Nanobody substitutions at the surface of a Psychrobacter glutaredoxin family protein

The surface this nanobody covers on its target, a glutaredoxin family protein from Psychrobacter, is part helix and part loop. A helical stretch presents a glutamate and a pair of methionines, while nearby loops offer a mixture of small polar residues, hydrophobic side chains and exposed backbone.

Target sequence: MHNDNSIKTLRNRVVAARPDLGNIENIDQWWLLGTTGCHLCDVATQLLTQFQAVQPITYQYVDIADFDESLMMEFATSIPVLLTKTQRLDYPFSVMDLQQLLAS

Starting nanobody sequence: QVQLVETGGGLVQPGGSLKLSCAASGSISDFNFIGWYRQAPGKQRELVATMRKSGRTYSEDSVKGRFTISRDNAKNTVYLQMNSLKPEDTAVYYCNAIRWDELRENYWGQGTQVTVSS

The two are predicted to dock like this:
Amino acid sequence: MHNDNSIKTLRNRVVAARPDLGNIENIDQWWLLGTTGCHLCDVATQLLTQFQAVQPITYQYVDIADFDESLMMEFATSIPVLLTKTQRLDYPFSVMDLQQLLAS
Amino acid sequence: QVQLVETGGGLVQPGGSLKLSCAASGSISDFNFIGWYRQAPGKQRELVATMRKSGRTYSEDSVKGRFTISRDNAKNTVYLQMNSLKPEDTAVYYCNAIRWDELRENYWGQGTQVTVSS
């Protein structure tokens, strides 16, 4: 996992590309970074939807195609990426990894 | 598996031009991103130019207006036309291709040296 300073910088770059993610409804959600046509991103979405049904989390799908190329290429080889306020989790991740993320 | 092989590097004087080629061992038409990176001695590899599956291109500010990425799907080849070359363009240039289908696929070539010197 990346440290808090690098995550804060990365989140600020994401909000610059998607200002709506900086508002109060979205800033505390988990952000699932992916894009259309990404099979592993579909798998991660199914996992998070199942996890959300039994745990008190919310998440928003963030399409990296909305980013400028420099930012998009930070994620392009790692998607799906789960980005929270303090942590980054690159696929593969399991229910156990999500439980640990929630507890932290 | 897709193999990428770069050619076209060499020694060139400031203000000169080179055209790099990246030959792919298979079809490149379904790649989500294709691009060129470069790495100068002692520096990190940096993005130079990319092309999306749609054909939309991007070039970094340091090379904008001087370098143009293109492709020929019939030849499975990606190009980087480099004009108005400067000494700071001296680097190893790498071809990169990314495809998302069932797995994340990320391919790199071996690189080709470009040296800009009088």

All structures here are computed, so every effect on binding is a prediction rather than a measurement. Residues are numbered sequentially along each chain, not by an antibody scheme. Every substitution is in the binder, and each step is made on and compared with the current lead, the best design so far.

Step 1. Problem: What does F33I, in CDR1, do to the starting design? Solution: It is computed to be strongly favorable and gives the current lead. Like the phenylalanine before it, Ile33 rests against target Met72 and Met73. Elsewhere, binder Arg52 gains hydrogen bonds to the backbone of target Ala65 and Phe67, and binder Arg104 trades packing on target Leu40 for Thr77. The smaller, branched side chain may let the binder settle better against the helix.

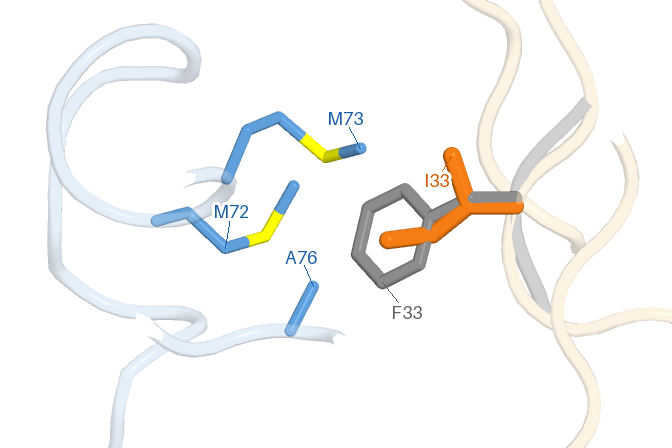
F33I is shown with the old side chain in gray, the new one in orange, and target Met72, Met73 and Ala76 in blue. Throughout, dashed lines are the polar contacts of just the one model drawn; the discussion ignores those that don't recur across predictions.

Step 2. Problem: How does I33M fare together with Y58F in CDR2? Solution: The pair is computed to be unfavorable. Binder Met33 keeps target Met72 but loses Met73, while binder Phe58 lies against target Glu69 as the tyrosine does. Poorer coverage of the methionines is a plausible cause, though the missing hydroxyl could also matter.

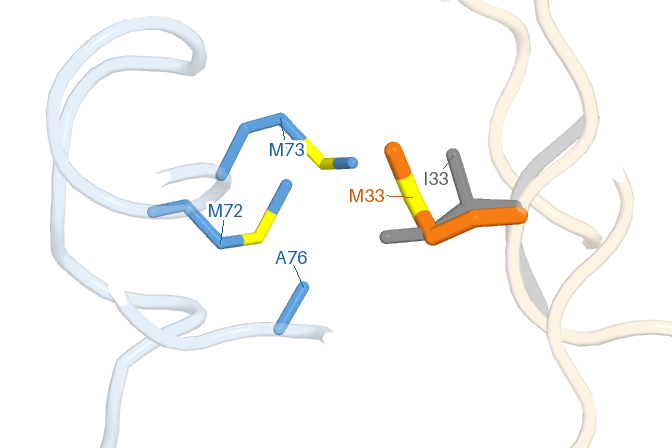
I33M is shown beside target Met72, Met73 and Ala76.

Step 3. Problem: What follows from I33F with E102N in CDR3? Solution: The variant is predicted to bind far more weakly. It has no reliable placement on the target, so its contacts are unknown. In the current lead, binder Glu102 only grazes target His39 and Leu40. Undoing step 1 probably contributes, but the share due to Asn102 is uncertain.

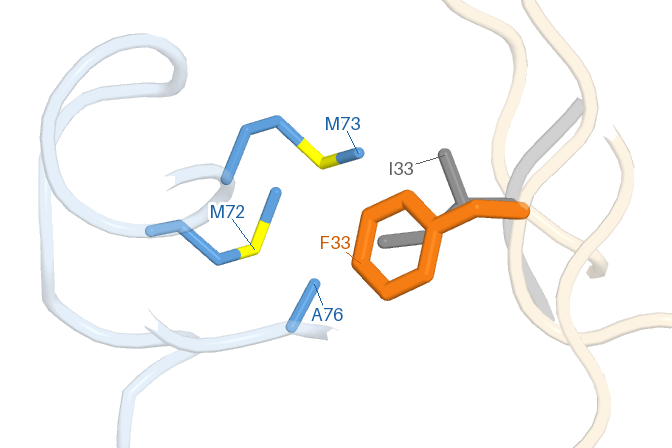
I33F appears with target Met72, Met73 and Ala76.

Step 4. Problem: What is the effect of W100Q in CDR3? Solution: It is predicted to be severely damaging. Binder Trp100 nestles among target Thr35, Cys38, Ile64, Ala76 and Ile79. Glutamine preserves the hydrogen bond to the Ala76 backbone but packs only against Cys38 and Ile79. This suggests that the broad indole ring supplies something the hydrogen bond cannot replace.

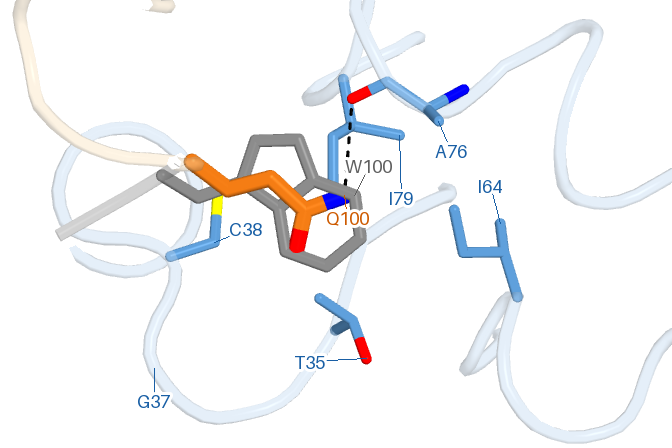
W100Q is shown among target Thr35, Gly37, Cys38, Ile64, Ala76 and Ile79.

Step 5. Problem: What happens with T50D in CDR2 and N106I in CDR3? Solution: The combination is computed to be highly unfavorable, and no dependable complex emerges. In the current lead, binder Thr50 brushes target Glu69 and binder Asn106 sits against target Thr77. An aspartate near Glu69 may be repelled, although neither substitution is tested alone.

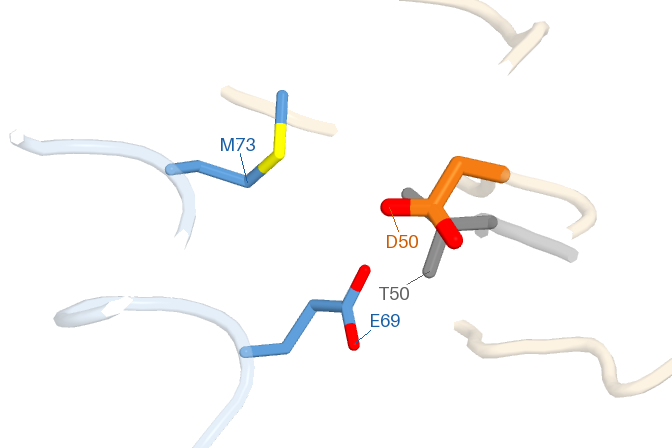
T50D is drawn near target Glu69 and Met73.

Step 6. Problem: How does the design respond to T50R with R104S in CDR3? Solution: Much weaker binding is predicted, with no convincing bound arrangement. Arginine at binder position 50 might seem to suit target Glu69. However, the variant also gives up binder Arg104, which hydrogen bonds to the backbone of target Thr77, Ser78, Ile79 and Tyr91, so the effects cannot be separated here.

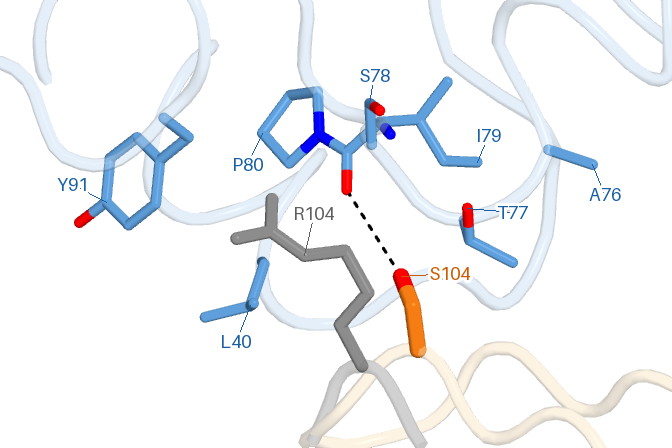
R104S is shown with target Leu40, Ala76 through Pro80, and Tyr91.

Step 7. Problem: What does R104F do alone? Solution: It is predicted to be very damaging, and the binder's position becomes uncertain. Phenylalanine offers bulk that might replace the arginine's packing against target Thr77 and Ser78. Its ring cannot donate hydrogen bonds to the target backbone, however, which is the likely problem.

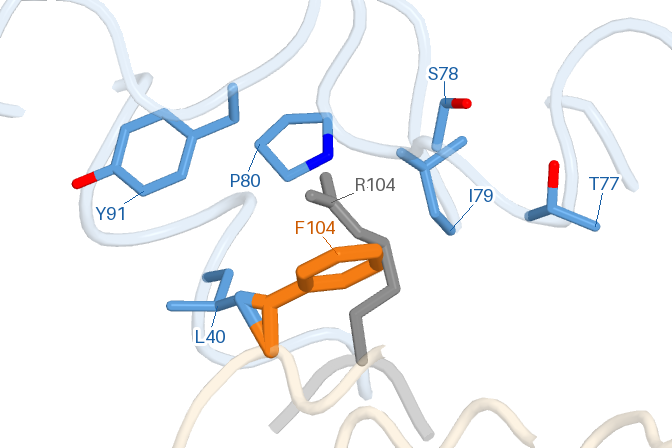
R104F appears with target Leu40, Thr77 through Pro80, and Tyr91.

Step 8. Problem: What does R104S do alone? Solution: This is computed to be strongly unfavorable. Binder Ser104 scarcely reaches target Leu40 and Ile79, and the arginine's hydrogen bonds disappear. Since both a large ring and a small polar group fare badly, the site appears to need length combined with hydrogen bond donors.

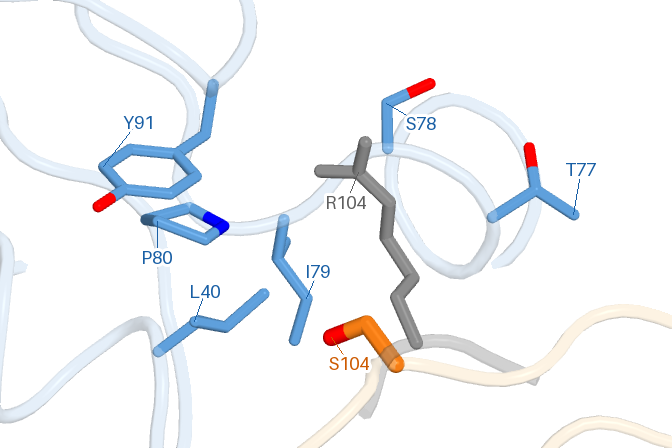
R104S is drawn beside target Leu40, Thr77 through Pro80, and Tyr91.

Step 9. Problem: What comes of N96G and I98V, both in CDR3? Solution: The variant is predicted to bind more weakly. Binder position 96 loses its faint contact with target Met73, and Val98 only skims target Ala76 and Thr77, whereas Ile98 packs against Thr77. Binder Trp100 also loses target Ile64. A new hydrogen bond from binder Asn106 to the Thr77 backbone apparently does not offset the looser packing.

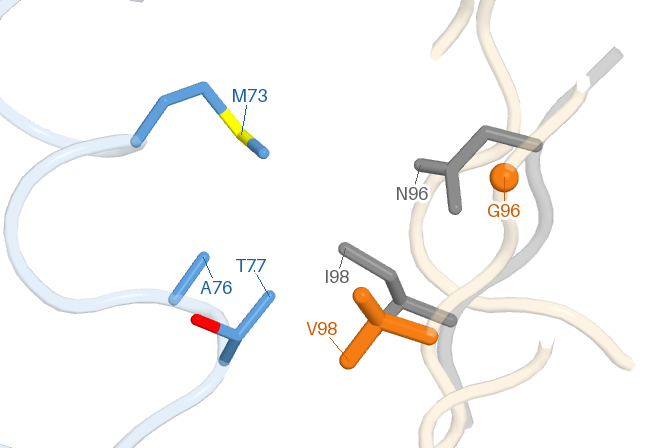
I98V and N96G are shown with target Met73, Ala76 and Thr77.

Step 10. Problem: How do I34L in CDR1 and D101G in CDR3 fare? Solution: They are predicted to be advantageous, and both enter the current lead. Binder position 34 has no lasting target contact before or after. Binder Gly101 keeps the aspartate's main-chain hydrogen bond to the backbone of target His39, a bond that needs no side chain. Binder Arg104 shifts some packing from target Thr77 to Leu40, but the contacts do not clearly explain the gain.

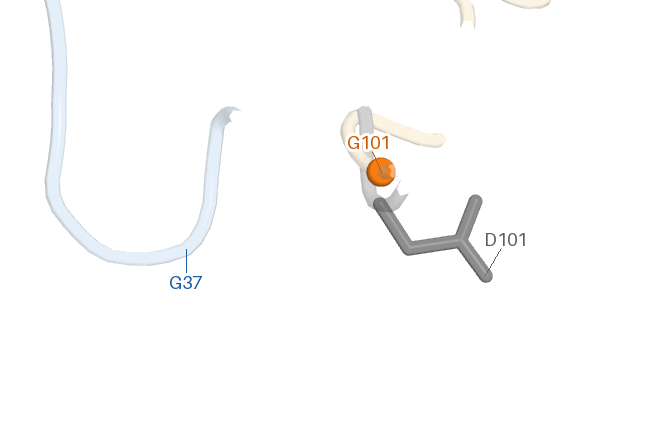
D101G is shown next to target Gly37.

Step 11. Problem: What results from I33L, R56N, Y58E and G101K together? Solution: The set is computed to be very unfavorable and yields no trustworthy complex. It removes the salt bridge from binder Arg56 in CDR2 to target Glu69, and puts an acid at binder position 58, beside that same glutamate. Charge mismatch is a reasonable guess, but the substitutions facing the target's methionines and His39 may contribute.

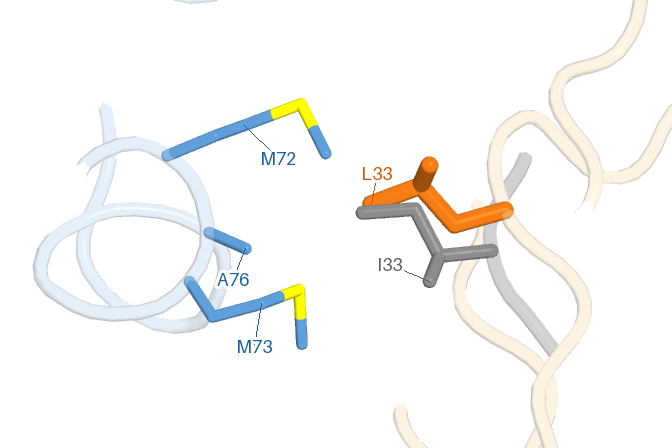
I33L appears beside target Met72, Met73 and Ala76.

Step 12. Problem: What is the effect of I33F with Y58R? Solution: Binding is predicted to be far weaker. Binder Arg58 adds a salt bridge to target Glu69, and binder Thr50 and Ile98 gain packing on Glu69 and Met73 respectively, yet binder Phe33 holds only target Met72. Together with steps 1 and 3, this points toward phenylalanine as a liability, without clearing Arg58. Added contacts need not make a better design.

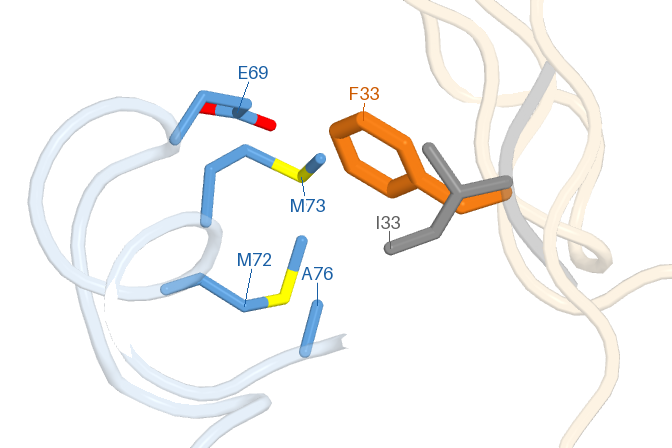
I33F is drawn with target Glu69, Met72, Met73 and Ala76.

Step 13. Problem: What does the charge reversal E102K do? Solution: It is computed to be unfavorable. Glutamate and lysine alike make only glancing contact with target His39 and Leu40, and binder Thr50 gains packing against target Met73. These contacts leave the loss unexplained.

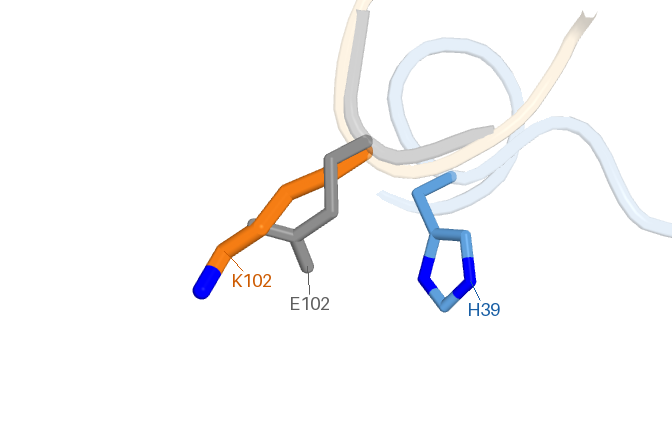
E102K is shown near target His39.

Step 14. Problem: How do T50N, R52T, R56F and R104K fare as a group? Solution: They are predicted to be severely damaging, leaving no well-defined binding mode. Binder Arg52 and Arg56, both in CDR2, form salt bridges to target Glu69 that neutral replacements cannot make. Binder Lys104 keeps a positive charge but lacks arginine's branched array of donors for the backbone of target Ser78 and Tyr91. Any of these changes could matter.

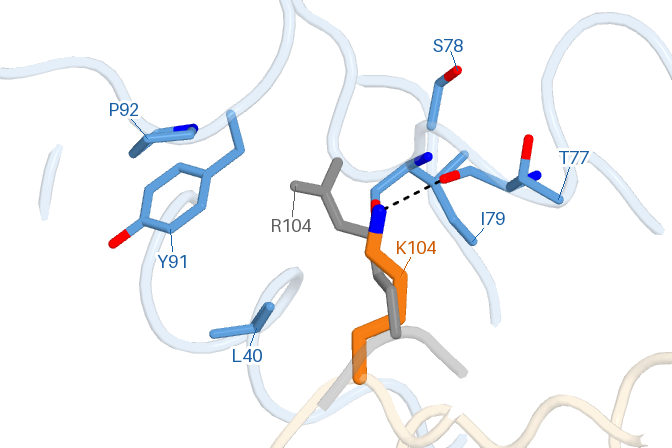
R104K appears with target Leu40, Thr77, Ser78, Ile79, Tyr91 and Pro92.

Step 15. Problem: What happens with T50N, R52Y, G101T and R104V? Solution: The result is computed to be highly unfavorable, and the binder cannot be placed reliably. Tyrosine cannot reproduce the salt bridge from binder Arg52 to target Glu69, and the side chain of binder Val104 offers no donors to the target backbone. Step 8 makes the loss of Arg104 a likely contributor, while the other effects remain unresolved.

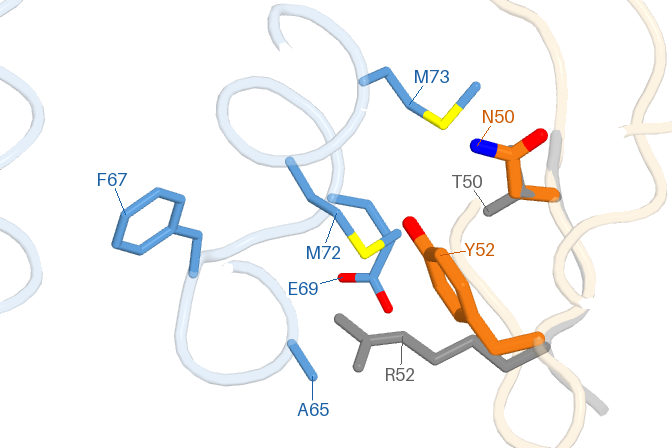
R52Y and T50N are laid onto the earlier design's pose, with target Ala65, Phe67, Glu69, Met72 and Met73.

Step 16. Problem: What comes of N32D, Y58W, E102K and N106V together? Solution: The variant is predicted to bind more tightly and becomes the current lead. Binder Trp58 and Val106 keep their predecessors' packing on target Glu69 and Thr77 respectively. Binder Lys102 remains marginal, and position 32 in CDR1 still has no stable contact. Binder Thr50 and framework Leu47 now meet target Met73, and binder Ile98 gains target Ala76, while binder Arg104 loses target Leu40. Broader packing may explain the gain, but no single substitution can be credited, and E102K is unfavorable alone.

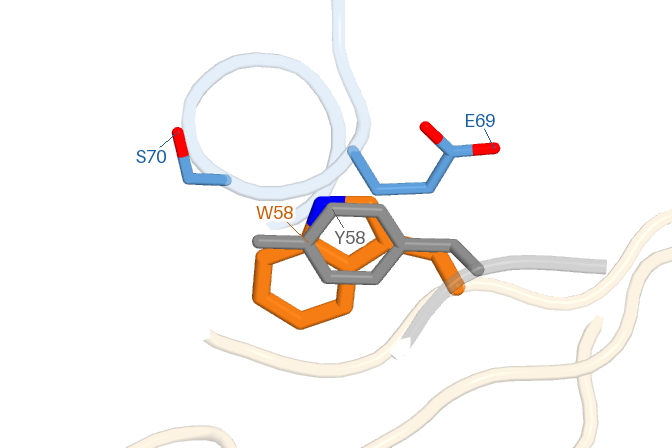
Y58W is shown beside target Glu69 and Ser70.

Step 17. Problem: What is the effect of W58N? Solution: It is predicted to be damaging, so Trp58 stays. Binder Asn58 still lies against target Glu69, and binder Tyr37 gains contact with target Met73. The larger, flat indole may cover the glutamate's side chain better than a small amide can.

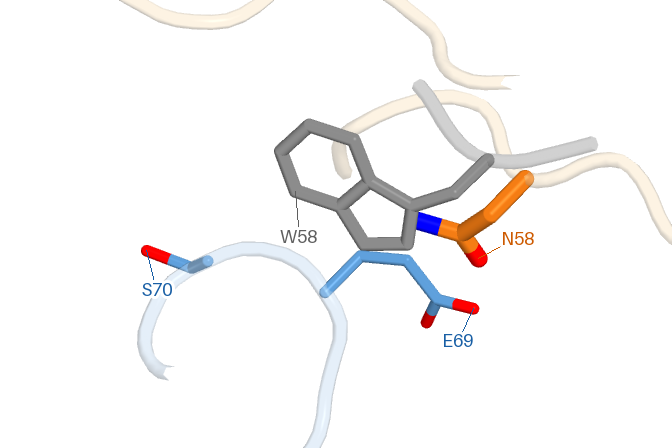
W58N is drawn with target Glu69 and Ser70.

Step 18. Problem: How does the design respond to S54D, R56K, R99D and G101S? Solution: Weaker binding is predicted. Binder Lys56 loses the salt bridge to target Glu69 despite keeping its charge, and binder Arg52 loses its hydrogen bond to target Phe67. Binder Ser101 only brushes target Gly37 and His39, with binder Trp100 taking over the main-chain bond to His39. Binder positions 54 and 99 make no persistent contact in either design. The lost CDR2 interactions are plausible causes, though none is isolated.

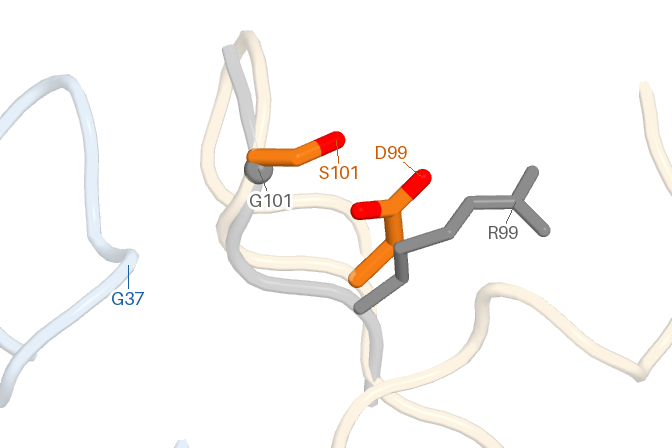
G101S and R99D are shown with target Gly37.

The best design overall comes from step 16. It carries N32D, F33I, I34L, Y58W, D101G, E102K and N106V, has a confidently modeled interface, and is predicted to bind far more tightly than the starting nanobody.

Final nanobody sequence: QVQLVETGGGLVQPGGSLKLSCAASGSISDFDILGWYRQAPGKQRELVATMRKSGRTWSEDSVKGRFTISRDNAKNTVYLQMNSLKPEDTAVYYCNAIRWGKLREVYWGQGTQVTVSS

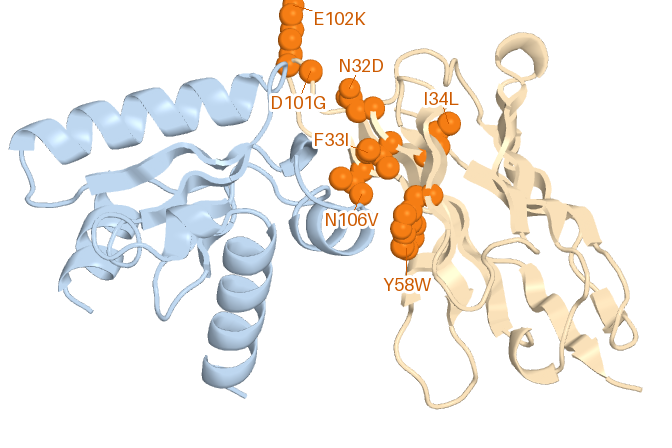
The whole final complex shows the target in pale blue and the binder in pale orange, with side chains that differ from the start as orange spheres.

Against this target's loops, the predictions favor two CDR3 anchors: Trp100, whose broad ring packs among target Cys38, Ile64, Ile79 and their neighbors, and Arg104, whose long side chain brings donors to the backbone around target Ser78 and Tyr91. Binder Ile98 and Val106 add aliphatic packing at target Thr77, and glycine suffices at binder position 101 for the main-chain bond to target His39.

Along the helix, the predictions favor isoleucine at binder position 33 against target Met72 and Met73. Around target Glu69, they favor tryptophan at binder position 58 and arginines at 52 and 56, although the case for these arginines rests on combined substitutions. They argue against replacing either CDR3 anchor, restoring phenylalanine at binder position 33 and, more tentatively, placing acidic side chains next to target Glu69.